Substitutions in a minibinder against a Pseudoalteromonas PAAR domain-containing protein

The target was a PAAR domain-containing protein from Pseudoalteromonas, and the sequence used may represent just one domain of it. Its binding site combined short strands, whose backbones were available for pairing, with loops and several hydrophobic side chains. The binder was an 83-residue minibinder. All structures and binding effects described here were computed rather than measured.

Target sequence: MPAISLNKAQTNLHDDYNPATVAAAQNTFKVGGEAVLCVGDVLSVHLHSKDSKLPPHAGQTVTKGAPGFTIGRKAVARVGDVSSCNAKIEDGFAQFIVGNKGGAA

Starting binder: RVVIKPRPEGDTLKMTFIDEDEDDDEEFSLTIRLIDPSGTEEIINPHQPLKPNATVPADADITGVSLVELEDSDGNVEIINLN

Predicted starting complex, target first:
């Protein structure tokens, strides 16, 4: 079961694009002193690792999260959750696991 | 069993999630309602098993909040009046 993801989490290298960091938009709920990431949170601008002529990934957002865990109606993001550029979050808070149960019926 | 120890400290609700069981297969659900004086709610719904013997610090911003309700999956309700 994947760990909850927090502000400044890094993503994987994806399609030869460099890892991004993800910025939490909400500051209401924090775990371990960092705001929890949700669907819609923005990835940092990141460049293709090999070909600088390719366009940067800019304005990319987390697109999937936990079905049963929301903050302000936005699903919480976890390690392995995907973004609009297919980056997956790699960092989380290992003691706080967020599963797929409890989703909306 | 997961125990939640809420402590308001200024504009922050400090919470500590403590797993008292060594068996981590048990799920818990918690609904946290942050209610302002007009009755408007922000709802945080943590739904997860913790790792065994984990102690997890969490915080909620309670700026402008007058009432906190914490309801667990067993129906136990803790109410914190912030005024």
């Amino acid at each position: 079961m994947p760990a909850i993801s927090l502000n400044k989490a890094q993503t994987n290298l994806h399609d030869d694009y460099n890892p991004a960091t993800v910025a939490a938009a909400q500051n209401t709920f924090k775990v371990g002193g960092e705001a929890v990431l949700c669907v819609g949170d923005v990835l940092s601008v990141h460049l293709h690792s090999k070909d600088s002529k390719l366009p940067p990934h800019a304005g990319q957002t987390v697109t999937k999260g936990a079905p049963g865990f929301t903050i302000g109606r936005k699903a919480v993001a976890r390690v392995g959750d995907v973004s609009s550029c297919n980056a997956k979050i790699e960092d989380g808070f290992a003691q706080f696991i967020v599963g797929n149960k409890g989703g909306a019926a | 069993r997961v125990v939640i120890k809420p402590r308001p400290e200024g504009d922050t609700l400090k919470m500590t999630f403590i797993d008292e069981d060594e068996d981590d297969d048990e799920e818990f659900s918690l609904t946290i309602r942050l209610i302002d004086p007009s009755g408007t709610e922000e709802i945080i719904n943590p739904h997860q098993p913790l790792k065994p013997n984990a102690t997890v610090p969490a915080d909620a911003d309670i700026t402008g909040v007058s009432l906190v309700e914490l309801e667990d999956s067993d129906g136990n309700v803790e109410i914190i009046n912030l005024n």

In the starting model, the binder's fourth strand paired with the backbone of target Thr70, and its fifth strand with target Thr28, Lys30 and Gly32. Binder Met15, Ile44 and Ala58 gathered around target Phe29, binder Pro46 met target Phe69, and binder Phe17, Gln48, Leu50 and Val56 lay against target Phe96. This was the initial working design.

The first mutant changed binder methionine 15 to tryptophan, in the second strand, and its predicted binding was weaker than the working design's. Met15 had rested on target Phe29, whereas the mutant could not be placed reliably on the target. A rigid indole may not have fitted where a flexible methionine did, though there was no dependable structure to check. Met15 stayed.

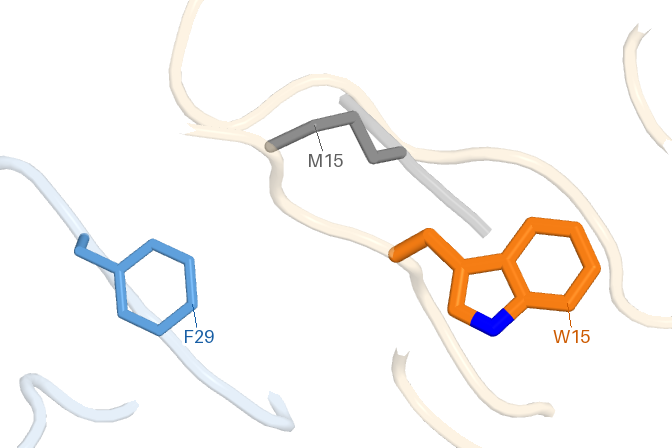
Methionine 15 to tryptophan beside target Phe29, with the old side chain gray, the new one orange and the target blue. Here and below, any dashes link polar atoms that lie close in one sampled model; the text goes by what most predictions agree on, which may be fewer bonds.

Changing methionine 15 to tyrosine along with isoleucine 44 to tryptophan gave a mutant predicted to bind more weakly than the working design. Ile44, in the fourth strand, had touched target Phe29 and Ile71, and again no trustworthy bound arrangement emerged. Crowding around Phe29 was a plausible cause, but neither substitution could be blamed individually. Both were dropped.

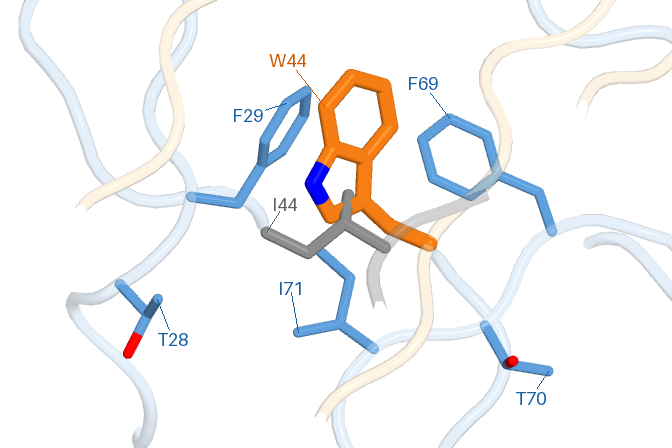
Isoleucine 44 to tryptophan, with target Phe29, Phe69 and Ile71.

The calculation for glutamine 48 to tyrosine, at the end of the fourth strand, suggested essentially unchanged binding. Glutamine had contacted target Phe96 and Val98 and hydrogen-bonded to the Gly99 backbone. Tyrosine kept Phe96 but exchanged the rest for packing against target Ile97, apparently an even trade. Gln48 was retained.

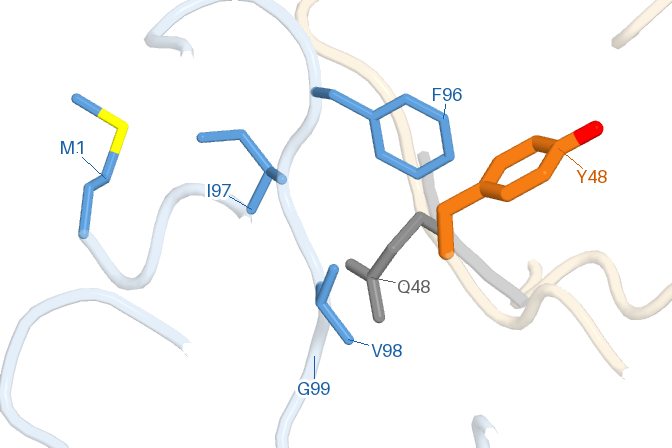
Glutamine 48 to tyrosine, with target Met1 and Phe96 through Gly99.

With leucine 50 to glutamine and alanine 60 to valine, the binder was expected to bind more tightly. In the fifth strand, Ala60 had only grazed target Thr28, while Val60 reached target Phe29. Loop residue 50 lost its hold on target Phe96, binder Met15 left Phe29, and binder His47 picked up target Phe69. Valine suits a strand and offers more nonpolar surface, which may have outweighed the losses, but the substitutions were not tested separately. The pair entered the working design.

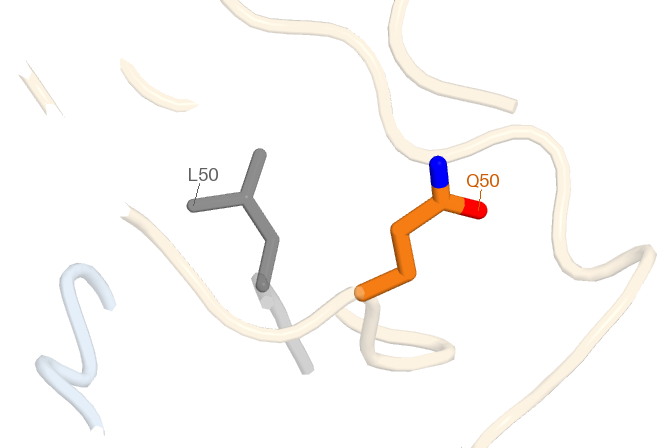
Leucine 50 to glutamine, with the earlier binder superimposed on the new pose.

A mutant combining proline 6 to alanine, proline 46 to isoleucine and threonine 55 to isoleucine outperformed the working design in predicted binding. Pro46 had contacted target Phe69, and Ile46 spanned both Phe69 and Phe29. Isoleucine also supplies the backbone NH that proline lacks, which could have regularized the fourth strand. Position 6, in the first strand, made no lasting contact either way, and position 55, in the fifth, lost a marginal touch on target Gln95. Binder Val56 also left Gln95, and His47 left Phe69. All three substitutions were carried forward, their individual shares unknown.

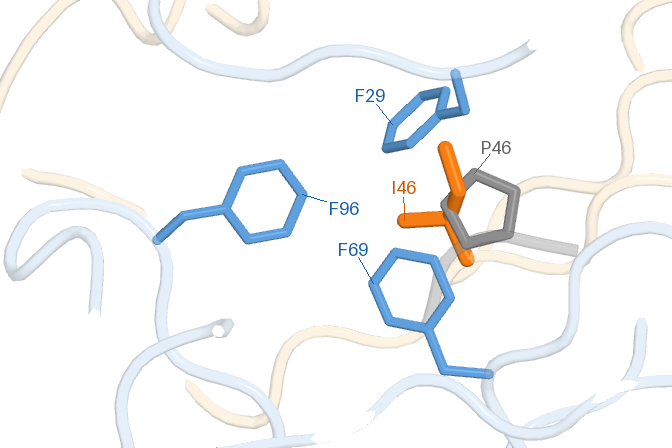
Proline 46 to isoleucine among target Phe29, Phe69 and Phe96.

In the proline 49 to alanine mutant, modelled binding was stronger than in the working design. This loop proline had lain along target Ile97, Val98 and Gly99. Alanine touched target Met1 and Ile97 and formed a main-chain hydrogen bond with Ile97. Binder His47 also paired with the target Gly99 backbone, while binder Glu27 reached Gly99 and the backbone of Asn100. Freeing the amide at position 49 probably let this stretch pair more closely with the target. Ala49 was kept.

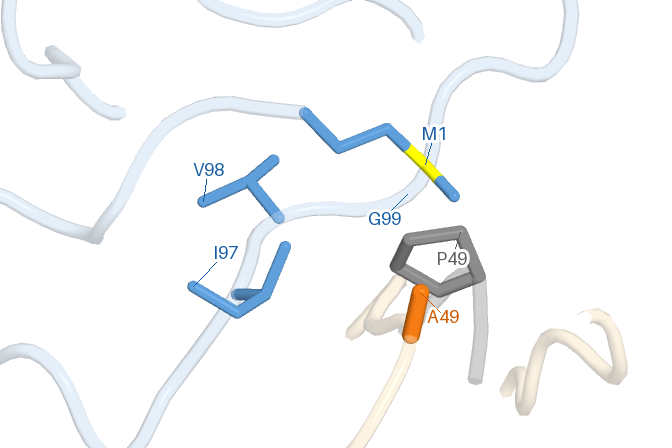
Proline 49 to alanine, with target Met1, Ile97, Val98 and Gly99.

Aspartate 59 to serine, in the fifth strand, gave predicted binding on par with the working design. Either residue bonded to target Lys30 through the main chain, which probably explained the indifference. Elsewhere, binder Glu27 lost contacts with target Gly99 and Lys101, while binder residues 47 to 49 gained others with target Gly68, Gly99 and Phe96. The serine was not adopted.

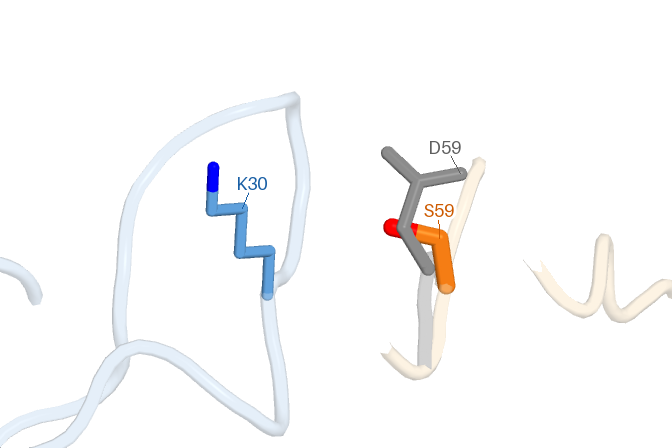
Aspartate 59 to serine beside target Lys30.

Modelling lysine 51 to leucine pointed to better binding. The loop lysine had leaned on target Ile97 and hydrogen-bonded to the Ala94 backbone. Leucine instead settled against target Phe96, as did binder Phe17. Binder His47 gained target Gly68, and Glu27 exchanged backbone bonds to target Asn100 and Lys101 for a bond to the Asn100 side chain. A nonpolar residue seemed better matched to this hydrophobic stretch of loop, and Leu51 joined the working design.

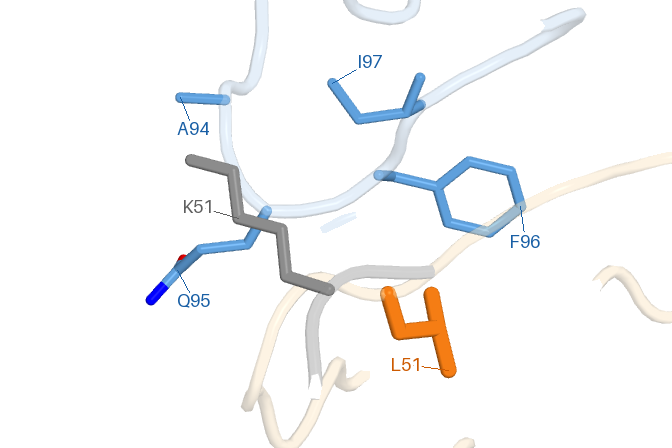
Lysine 51 to leucine, with target Ala94, Gln95, Phe96 and Ile97.

With glutamine 48 to alanine and glutamine 50 back to leucine, tighter binding was expected. By this stage the glutamines were making main-chain bonds, to target Gly99 and Ile97 respectively. In their place, Ala48 tucked against target Phe69 and Phe96, and Leu50 returned to Phe96. Binder Glu27 shifted toward target Met1, Gly99 and Lys101, while His47 and Ala49 gave up Phe69 and Phe96, respectively. Better nonpolar cover of the rings was a likely explanation, and it cautioned against crediting Gln50 for the earlier gain. Both substitutions were kept.

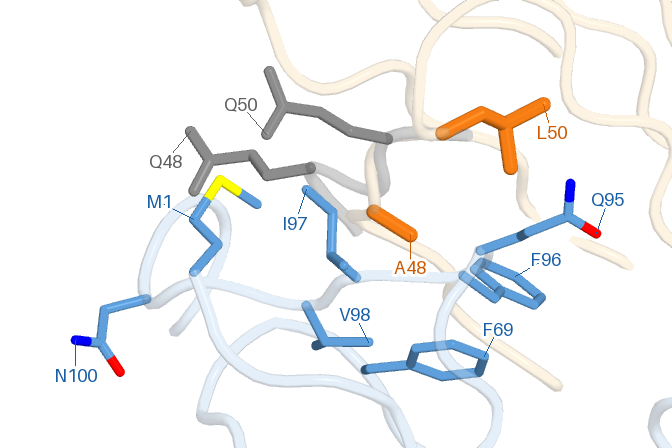
Glutamine 48 to alanine and glutamine 50 to leucine, with target residues including Phe69, Phe96 and Ile97.

Assessed together, valine 2 to proline, lysine 14 to histidine and isoleucine 43 to threonine matched the working design in predicted binding. Positions 2 and 14, in the first two strands, had no stable contact with the target. Position 43, in the fourth, kept its main-chain bond to target Gly72, although neighbouring binder Glu42 stopped packing against target Thr28. None was carried forward.

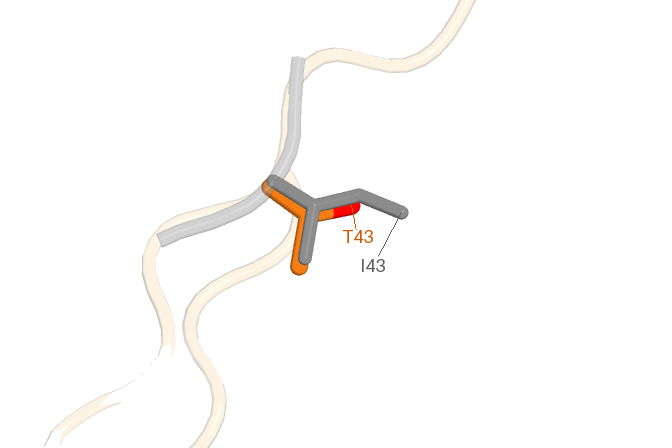
Isoleucine 43 to threonine in the binder.

In the aspartate 59 to glutamate mutant, computed binding was about as strong as before. The longer side chain left the backbone pairing with target Lys30 intact, and losing binder Glu27's bond to target Gly99 had no evident cost. Asp59 stayed.

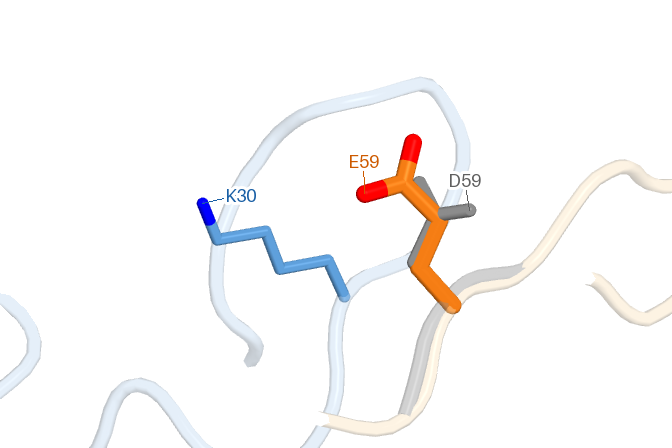
Aspartate 59 to glutamate beside target Lys30.

Pairing isoleucine 43 to threonine with aspartate 59 to glutamate was predicted to leave binding level with the working design. The main-chain bonds to target Gly72 and Lys30 survived. Binder Glu42 let go of target Thr28, and Glu27 lost its bond to target Gly99, suggesting that these polar contacts contributed little. The pair was set aside.

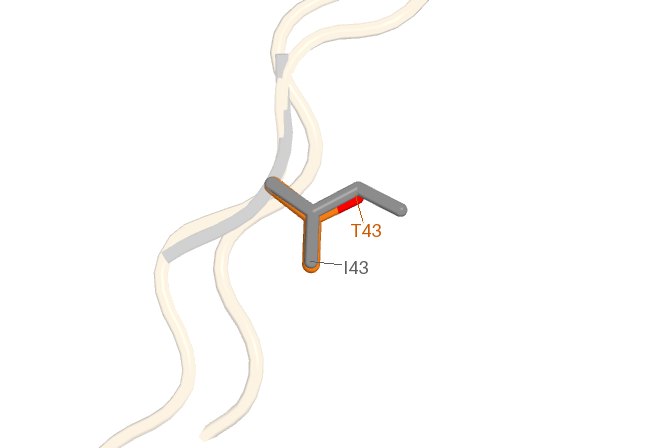
Isoleucine 43 to threonine, as modelled in the double mutant.

Evaluating glutamate 9 to arginine suggested no real change in binding. Neither residue at this first-strand position engaged the target consistently, so the charge reversal presumably went unfelt. Glu9 remained.

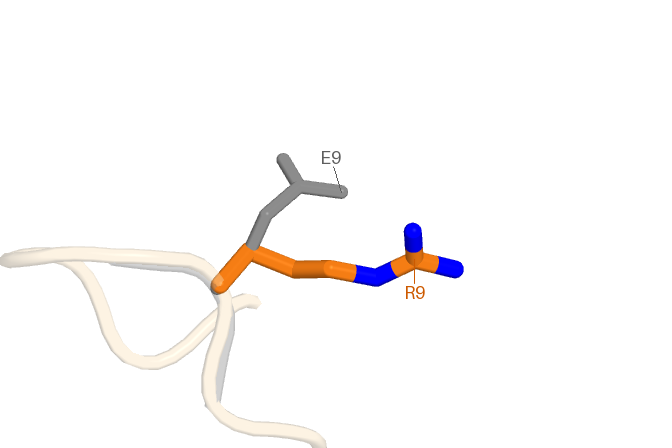
Glutamate 9 to arginine in the binder.

With valine 2 to proline and aspartate 59 to glutamate, the binder was expected to hold about as tightly. Position 2 still lacked a target partner, and residue 59 still paired with target Lys30. The working design stood.

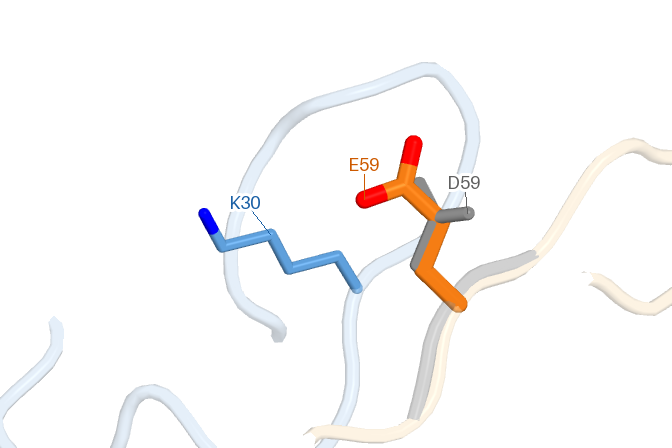
Aspartate 59 to glutamate in the double mutant, with target Lys30.

A mutant carrying alanine 58 to valine and valine 65 to arginine performed like the working design in the predictions. Val58, in the fifth strand, met target Phe29 as alanine had, and loop position 65 stayed out of steady contact. Binder Glu27 gained a salt bridge to target Lys101 but lost its bond to Gly99, and binder Glu42 released target Thr28. Neither substitution was retained.

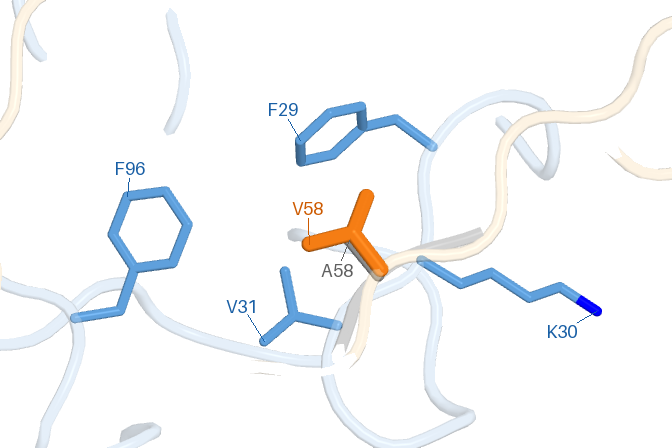
Alanine 58 to valine, with target Phe29, Lys30, Val31 and Phe96.

For isoleucine 79 to valine, in the seventh strand, modelled binding was about as strong as in the working design. Neither side chain made persistent contact with the target, and Ile79 was left in place.

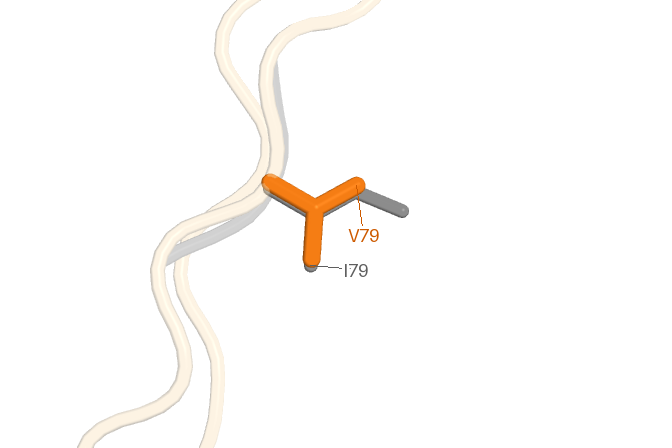
Isoleucine 79 to valine in the binder.

The best design overall therefore carried Ala6, Ile46, Ala48, Ala49, Leu51, Ile55 and Val60, with Leu50 restored. Its predicted binding was far better than the starting binder's, and its interface was modelled with confidence.

Final binder: RVVIKARPEGDTLKMTFIDEDEDDDEEFSLTIRLIDPSGTEEIINIHAALLPNAIVPADVDITGVSLVELEDSDGNVEIINLN

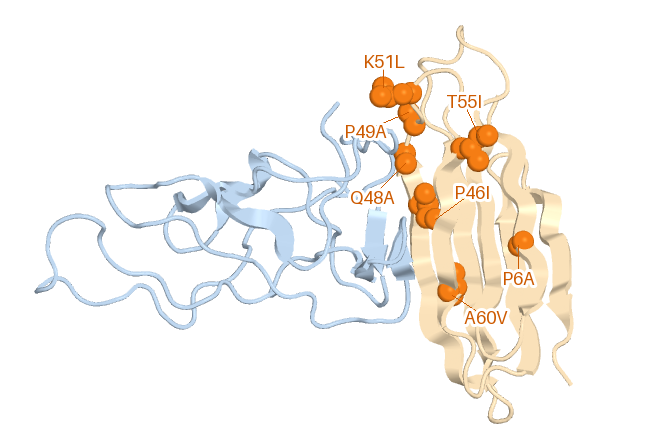
The whole final complex, with the target pale blue, the binder pale orange and side chains that differ from the start as orange spheres.

Taken together, the predictions favored a binder that paired with the target's backbone and covered its phenylalanines with mostly aliphatic side chains. Binder Ile44, Ile46, Ala58 and Val60 surrounded target Phe29, and Ile46 and Ala48 covered target Phe69. Binder Ala48, Leu50 and Val56, joined by Phe17 and Phe28, met target Phe96, while Leu51 ended up against target Ala94, Gln95 and Ile97. Several of these residues arrived in groups, so the clearest individual evidence was for alanine over proline at 49 and leucine over lysine at 51.

Main-chain bonds linked binder residues 43, 45 and 47 to target Gly72, Thr70 and Gly68, residues 49 and 51 to target Ile97 and Gln95, and residues 57, 59 and 61 to target Gly32, Lys30 and Thr28. The side chains tried at 43 and 59 made little predicted difference, as did single substitutions outside the interface. The predictions argued against tryptophan at 15, against tyrosine at 15 combined with tryptophan at 44, and against proline where pairing may need a backbone NH. They favored keeping those backbones free to pair, with small or medium nonpolar side chains facing the target's rings.